# Designing a nanobody against UPF0342 protein KKC1_21480

A tyrosine projects from a helix of the target, UPF0342 protein KKC1_21480 from Clostridia, and all three binding loops (CDRs) of the starting nanobody meet it. Around it lies a helical surface that mixes hydrophobic side chains with arginines and acidic residues.

Target sequence: MLPYDKAYELAKALAQSEEYKNYLQAKEKLERDDKNLKMLQEFKRRQLAIQMAELAGQEVDEEQIEQVERLYEIISLNPVINEFLTAEYRFSRMMADIQNIINEAISAWFELEDKNDYIN

Starting nanobody: EVQLVESGGGLVQTGGSLRLSCTASGSLFRFLPLGWYRQVPGTQYELVAGILPNGITEYEDSVKGRFTISRDNAKNTLYLQMNSLKPEDTGMYYCAGLLPGSFTYSWGQGTQVTVSS

In silico complex, binder last:
């Protein structure tokens, strides 16, 4: 019961945070211009494709990287997209920091004793 | 997957300077938000400085004007220039990259900074 009560309190605090409010405002501005939204979505799609290929151990050719770089150059000049990326980062950082706080408190859960530690 | 390795820590006198470096693997380094965290003994981890791909930087109030974060995309390297060091800056410094599409950091192993009186 206590953990769930605190989770609800946390959820409320997150929804009321400046980081989340700024994210929603930046998202609304971004979505007003379909061209900007599509440009950002294409950048994110290409970025994800490279990330997934590297996780799968696949080579990523230079053309894929160059395409992401060219698209980022265009995106980086757009103040609406930059405002969104900044707000997205700040909220994501807050969420990641909270996850780290939780992980530290329950760190033993993530550690299975490796019987070979004495050899390491 | 992004692997991060810190270096440049050490022992320094109050008022001194250190430059931390963090080298990273992967093709997406230049598109990652990056940061330096520290754990001062007896405290939780805190963000010292962050840098976005677009060059926007953020600093913890106690280090503003003394520390400078920067990135060299050609070398896949993140830096933290620490000037006017104080004993309260003592701690383990970690490089972190914020992974796209998740609320998860990739962390380095840390490098120790010790500032003597």
């Amino acid at each position: 019961m206590l953990p769930y009560d605190k989770a609800y309190e946390l959820a409320k605090a997150l929804a009321q945070s400046e980081e989340y409010k700024n994210y929603l405002q930046a998202k609304e501005k971004l979505e007003r211009d379909d061209k900007n939204l599509k440009m950002l979505q294409e950048f994110k799609r290409r970025q994800l494709a490279i990330q997934m290929a590297e996780l799968a151990g696949q080579e990523v050719d230079e053309e894929q990287i160059e395409q992401v770089e060219r698209l980022y150059e265009i995106i980086s000049l757009n103040p609406v997209i930059n405002e969104f990326l900044t707000a997205e980062y700040r909220f994501s950082r807050m969420m990641a920091d909270i996850q780290n706080i939780i992980n530290e408190a329950i760190s033993a859960w993530f550690e299975l004793e490796d019987k070979n530690d004495y050899i390491n | 997957e992004v692997q991060l390795v810190e270096s440049g820590g050490g022992l320094v006198q109050t008022g001194g300077s250190l430059r931390l470096s963090c080298t990273a693997s992967g093709s997406l380094f230049r598109f990652l938000p990056l940061g330096w965290y520290r754990q001062v003994p007896g405290t939780q981890y805190e963000l010292v400085a962050g840098i976005l791909p677009n060059g926007i930087t953020e600093y913890e109030d106690s280090v503003k004007g003394r520390f400078t974060i920067s990135r060299d995309n050609a070398k896949n390297t993140l830096y933290l220039q620490m000037n006017s060091l104080k004993p309260e800056d003592t701690g383990m410094y970690y490089c972190a990259g914020l992974l796209p599409g998740s609320f998860t950091y990739s962390w380095g192993q840390g490098t120790q900074v010790t500032v003597s009186s």

The structures and outcomes described here are all computed, and none has been confirmed by experiment. Numbering runs sequentially along each chain, with no antibody scheme, which makes that tyrosine Y89. Mutations are always in the nanobody. Each trial is compared with the parent sequence, the best design so far, which changes only where stated.

Trial 1. L28T changes a CDR1 leucine lying against target Q47, I50 and Q51, while E58Q neutralizes a CDR2 glutamate paired with target R90 and R93. Together they are predicted to weaken binding. T28 keeps only Q51, and Q58 makes no salt bridge. Lost packing, lost charge pairing or both could be responsible.

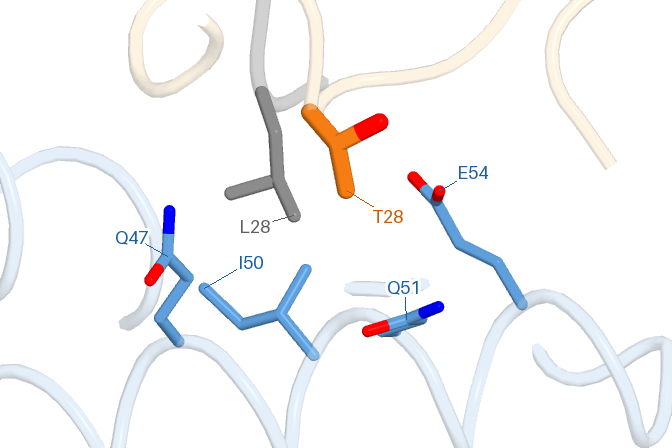
L28T is shown beside target Q47, I50 and Q51, with the old side chain gray, the new one orange and target residues blue. These views use one predicted model apiece and draw its polar contacts as dashes; some don't hold up in repeat predictions, and the text doesn't count them.

Trial 2. In CDR3, P100L replaces a proline touching target Q47, and F103L a ring against target S92 and M95. Predicted binding is essentially unchanged. L100 only grazes target E88 and S92, while L103 keeps both of the ring's partners, suggesting that position 103 need not be aromatic.

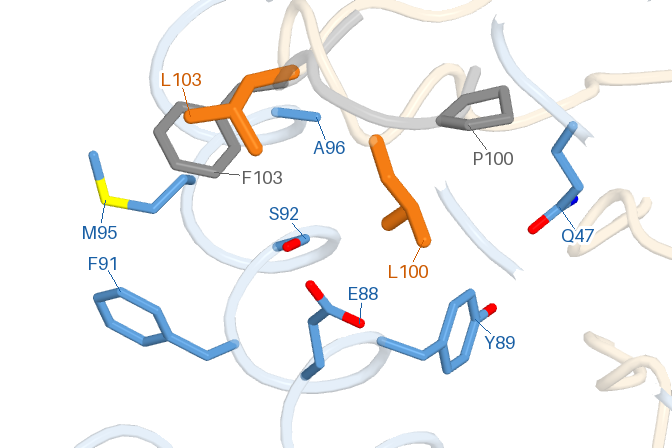
P100L and F103L appear with target Q47, E88, S92 and M95.

Trial 3. P100A alone replaces the same proline beside target Q47. It is predicted to strengthen binding and enters the parent sequence. A100 settles against target E88 and Y89, although binder R30 loses its salt bridge to target E69. A small residue without proline's backbone constraint may let the loop approach this helix.

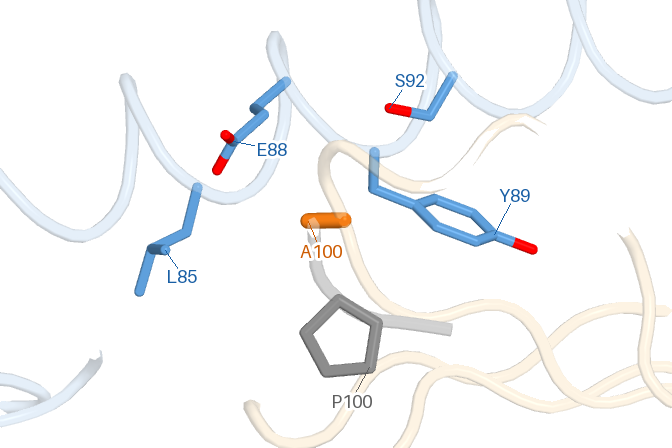
P100A is shown near target E88 and Y89, with the old binder overlaid on the new pose.

Trial 4. G26T in CDR1 and S102H in CDR3 enlarge residues that only brush target E54 and S92, respectively. Binding is predicted to stay about the same. T26 hydrogen-bonds to E54, and H102 to target Q51. Such bonds may do little more than replace bonds to water.

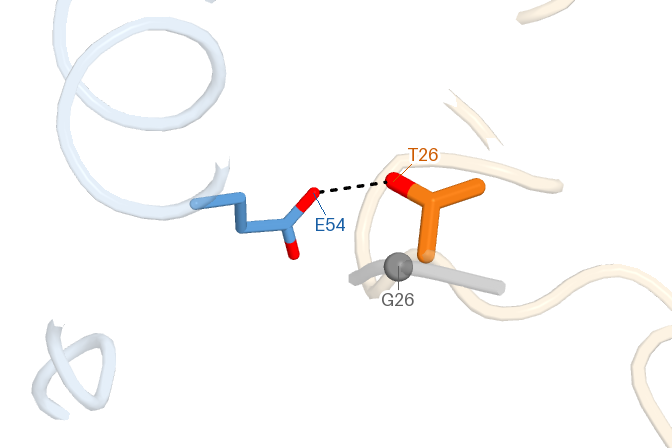
G26T is drawn next to target E54.

Trial 5. L28S shrinks the leucine against target Q47, I50 and Q51, and L52W enlarges the CDR2 leucine against target T86 and Y89. The pair is predicted to weaken binding sharply. S28 trades its packing for hydrogen bonds to target E54, W52 adds target L85, and binder F31 loses target F43 and Y72. Either mutation could have unsettled the hydrophobic contacts of CDR1.

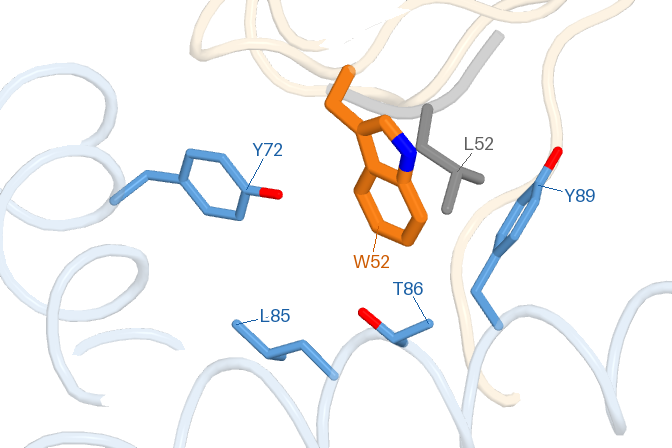
L52W appears among target Y72, L85, T86 and Y89.

Trial 6. P33M and L34I alter CDR1, where the proline rests against target Y89 and the leucine scarcely reaches it. The combination is predicted to strengthen binding, and both mutations are carried forward. M33 spans target Y89 and R93, and the backbone of binder F31 gains a hydrogen bond to Y89. Since I34 has no stable target contact, the flexible methionine is the likelier contributor, though its effect is not isolated.

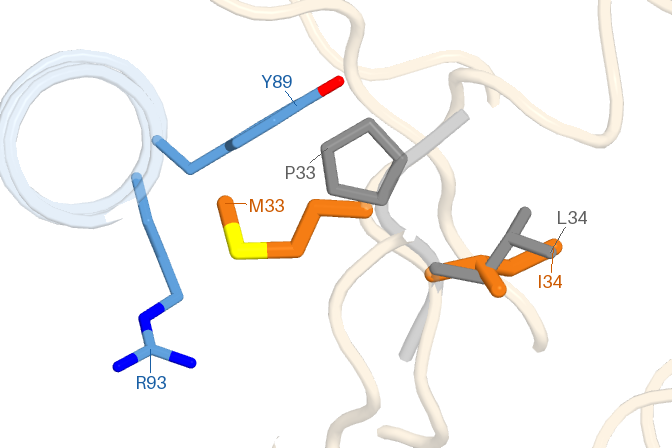
P33M and L34I are shown with target Y89 and R93.

Trial 7. R30W replaces a CDR1 arginine that now lies along target E69 and Y72 and pairs with E73. The mutation is predicted to weaken binding. W30 keeps the packing but cannot form the salt bridge, and binder F31 loses E69 and Y72. Both the missing charge and the disturbed neighbor may matter on this acidic patch.

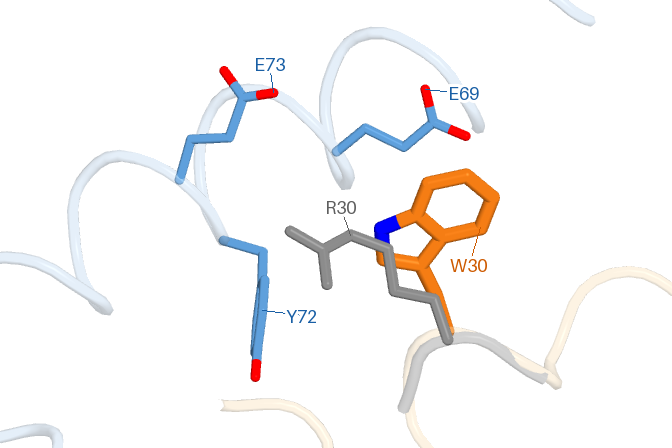
R30W is drawn beside target E69, Y72 and E73.

Trial 8. L52I reshapes the leucine against target T86 and Y89, and G101A adds a methyl group where the CDR3 backbone hydrogen-bonds to target S92. The prediction is weaker binding. All those contacts survive, so they do not explain the result.

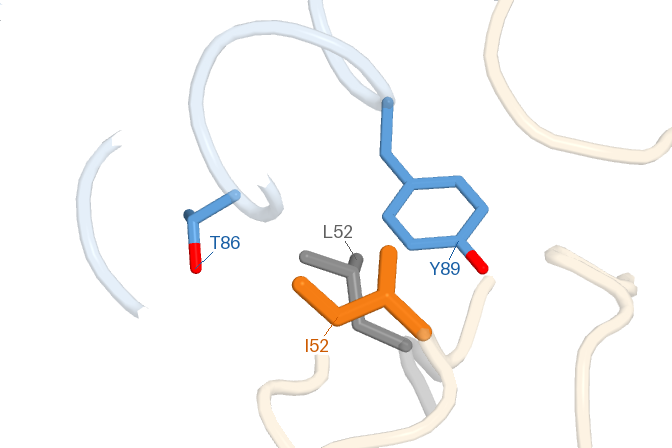
L52I appears with target T86 and Y89.

Trial 9. L52V shortens the same leucine at target T86 and Y89, while P53L replaces the adjacent proline, which also touches Y89. These mutations are predicted to weaken binding greatly. V52 loses T86, L53 reaches target Y72, N82 and L85, and the nanobody shifts, breaking its F31 backbone bond to Y89. The reshaped CDR2 probably no longer suits the original orientation.

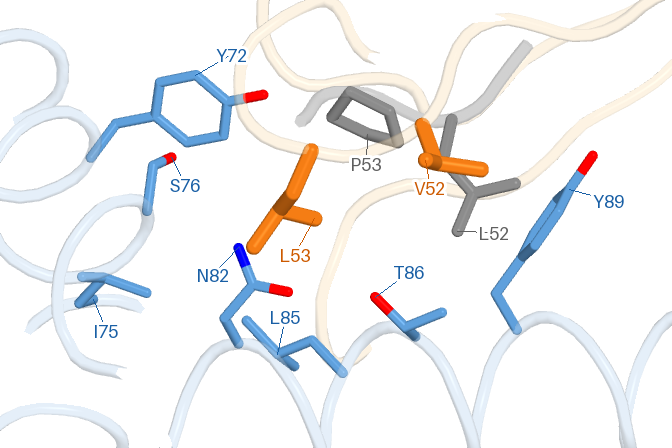
L52V and P53L are shown among target Y72, N82, L85, T86 and Y89.

Trial 10. M33E puts an acid in place of the methionine spanning target Y89 and R93. Binding is predicted to weaken. E33 retains both contacts and even forms a salt bridge with R93. That bridge may not repay the cost of stripping water from a carboxylate beside the tyrosine ring.

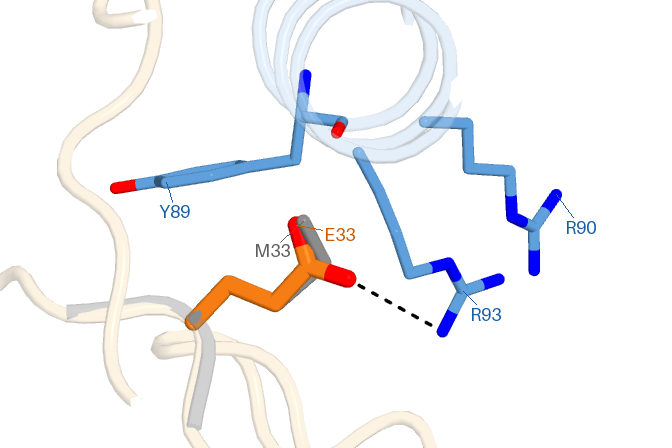
M33E is drawn with target Y89, R90 and R93.

Trial 11. F31D removes the CDR1 ring nestled among target F43, V68, E69 and Y72, and Y105W enlarges a CDR3 tyrosine at target A96 and D97. A large weakening of binding is predicted. D31 leaves that cluster for target Q47, whereas W105 touches target R93 and A96 and still hydrogen-bonds to D97. The vacated hydrophobic patch is the likelier cause, although W105 may contribute.

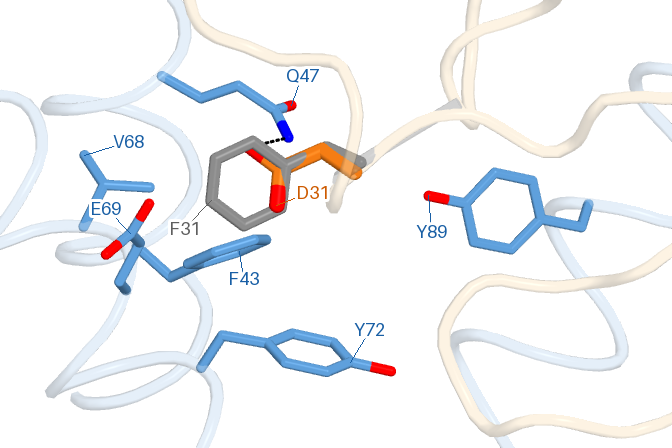
F31D appears among target F43, Q47, V68, E69 and Y72.

Trial 12. S27N changes a CDR1 serine that hydrogen-bonds to target E54 and touches I65, and F103L again replaces the ring at target S92 and M95. Predicted binding holds roughly steady. N27 reproduces the serine's contacts and L103 keeps M95, so both seem adequate substitutes.

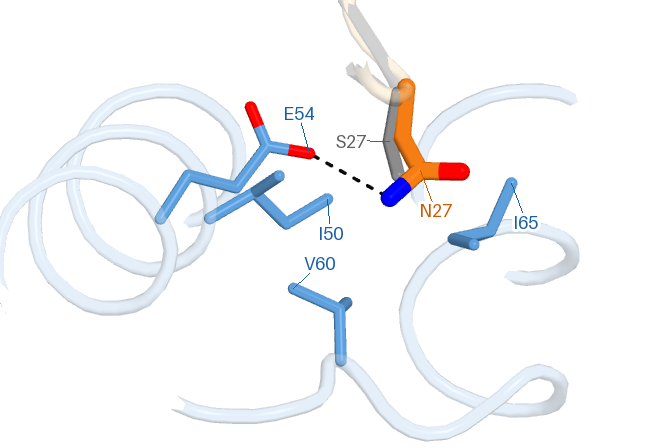
S27N is shown near target E54 and I65.

Trial 13. S27Y replaces that serine at target E54 and I65, and L52T the leucine at target T86 and Y89. This pairing is predicted to weaken binding. Y27 gains packing with target E54 and V60 but keeps only the backbone hydrogen bond, and T52 has no lasting target contact. Either loss could account for the decline.

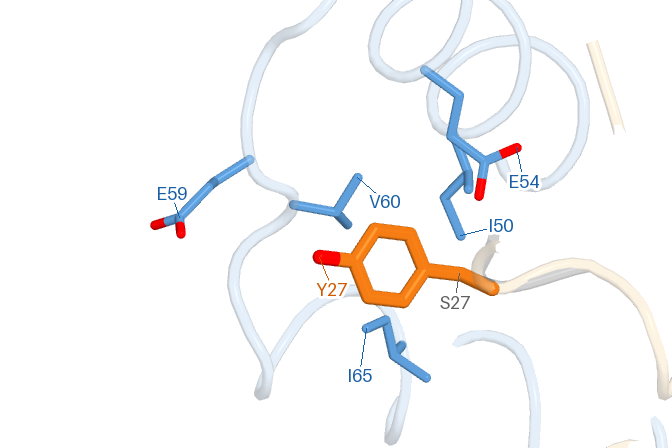
S27Y is drawn beside target E54, V60 and I65.

Trial 14. In CDR3, L98N changes a leucine lying across target S92, R93 and A96, and G101Y the glycine whose backbone bonds to S92. The two are predicted to weaken binding. N98 hydrogen-bonds to S92 and Y101 to target Q51, which apparently fails to compensate for the lost packing and backbone bond.

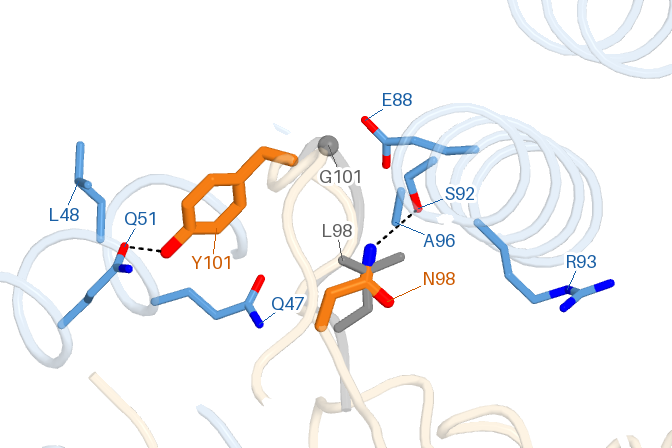
L98N and G101Y appear with target Q51, S92, R93 and A96.

Trial 15. N54R lengthens a CDR2 asparagine hydrogen-bonded to target N82 and T86, and T104E changes a CDR3 threonine at the fringe of target A96. Weaker binding is predicted. R54 lies against target Y72 and S76 instead, while E104 stays peripheral. Losing the asparagine's bonds is a plausible cause, though the new charges may also matter.

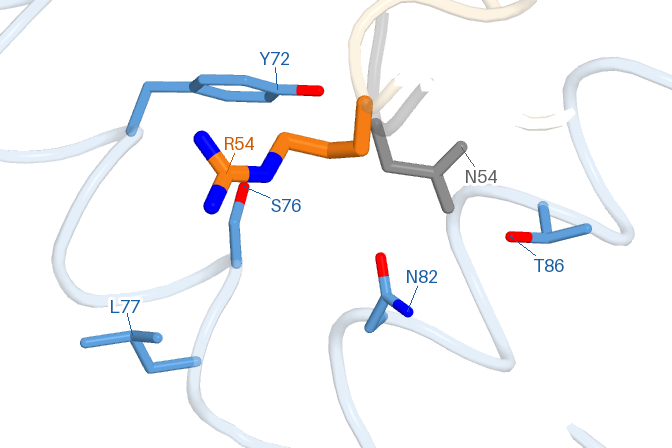
N54R is shown with target Y72, S76, N82 and T86.

Trial 16. M33E again replaces the methionine at target Y89 and R93, now with A100Y at the alanine against target E88 and Y89. Binding is predicted to weaken severely. E33 touches only Y89, Y100 extends to target K44, Q47 and L85, and binder G101 loses its bond to target S92. Because M33E alone costs less, the bulky tyrosine probably adds to the penalty.

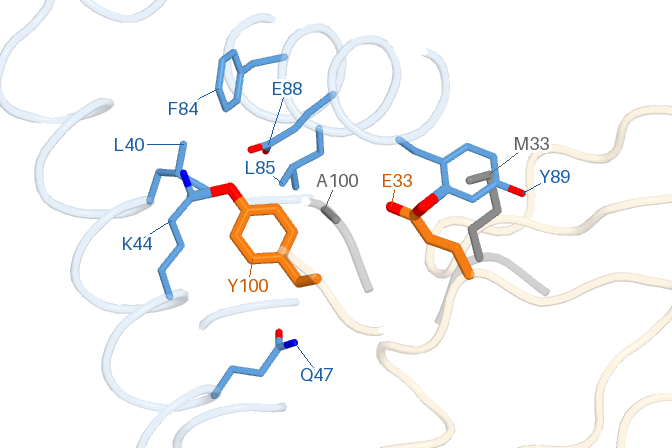
A100Y and M33E are drawn with target K44, Q47, L85, E88 and Y89.

Trial 17. E58D shortens the glutamate paired with target R90 and R93, and L98F enlarges the leucine across target S92, R93 and A96. The double mutation is predicted to weaken binding. D58 keeps both salt bridges, while F98 loses A96. The rigid ring may fit less well, but a cost from the shorter acid cannot be excluded.

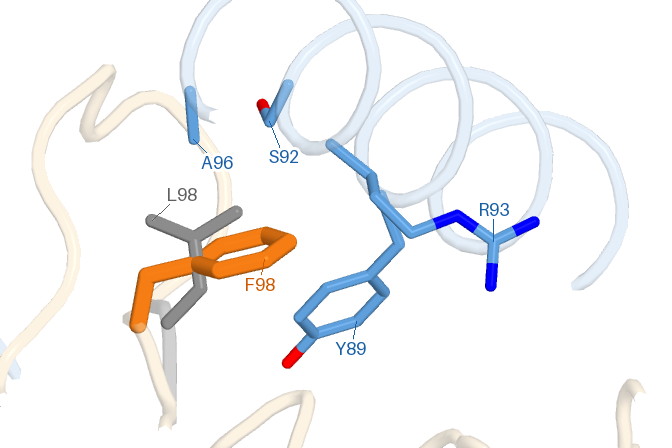
L98F appears beside target Y89, S92, R93 and A96.

Trial 18. T57I changes a CDR2 threonine with no stable target contact, and L99Y a CDR3 leucine that skims target Q47, Q51, Y89 and S92. They are predicted to strengthen binding, and both join the parent sequence. Y99 rests against Q51, while I57 still has no consistent partner. The ring may firm up a loose contact, though I57 could act indirectly.

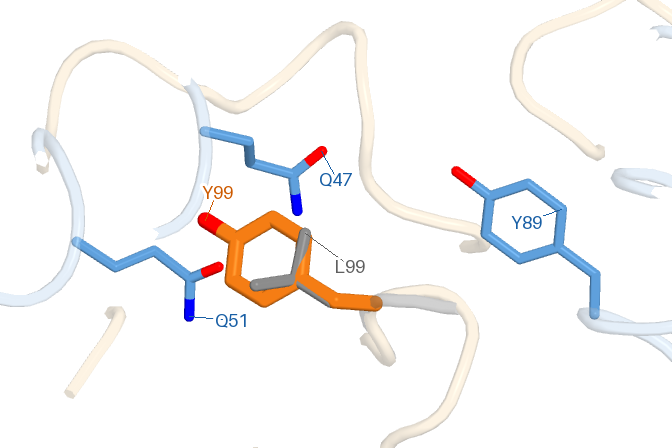
L99Y is shown near target Q47, Q51 and Y89.

Trial 19. P53R replaces the CDR2 proline against target Y89. It is predicted to weaken binding. R53 hydrogen-bonds to target Y72, S76, N82 and T86, but binder N54 loses its own bonds to N82 and T86. The arginine seems to compete with its neighbor, and removing proline may also loosen the loop.

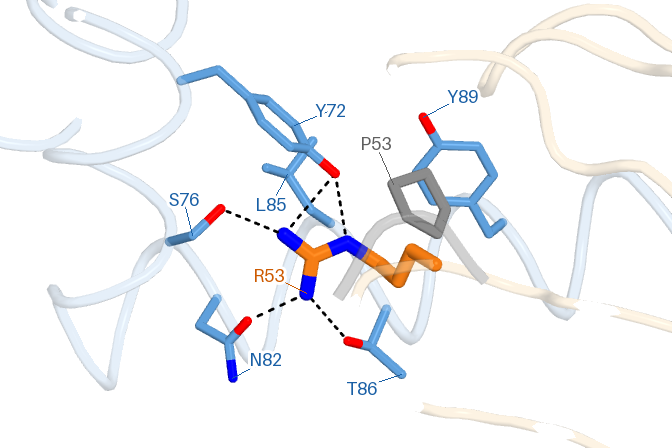
P53R is drawn among target Y72, S76, N82, T86 and Y89.

The best design comes from trial 18 and carries P33M, L34I, T57I, L99Y and A100 in place of P100. It is predicted to bind far more strongly than the starting nanobody, with a confidently modelled interface.

Final nanobody: EVQLVESGGGLVQTGGSLRLSCTASGSLFRFLMIGWYRQVPGTQYELVAGILPNGIIEYEDSVKGRFTISRDNAKNTLYLQMNSLKPEDTGMYYCAGLYAGSFTYSWGQGTQVTVSS

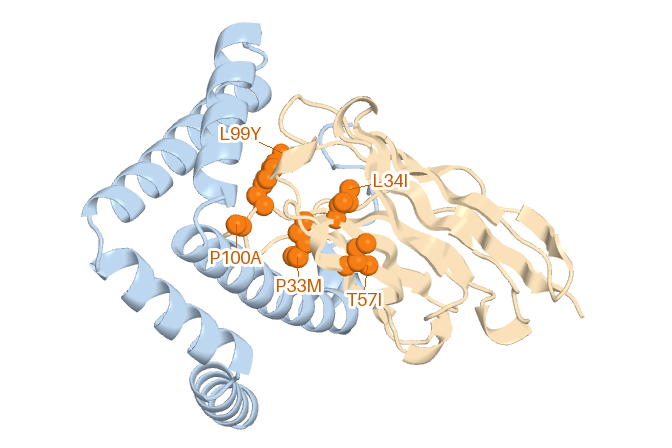
The final complex shows the target in pale blue and the nanobody in pale orange, with side chains that differ from the start as orange spheres.

Against this target, the predictions favor surrounding Y89 with nonpolar side chains of modest size: binder M33, L52, P53 and a small A100. They also favor an aromatic F31 against target F43, V68 and Y72, and leucines at binder positions 28 and 98. Binder Y99 against target Q51 is favored in company with I57. Many of these preferences rest on paired mutations and remain inferences.

The favored polar contacts join binder E58 to target R90 and R93, binder R30 to target E69 or E73, binder N54 to target N82 and T86, and the binder's G101 backbone to target S92. Binder position 27 accepts serine or asparagine beside target E54, and positions 26, 102 and 103 also allow some variation. The predictions argue against acids at binder positions 31 and 33, a large ring at 100, reshaping 52 and 53, and giving up hydrophobic packing for extra hydrogen bonds.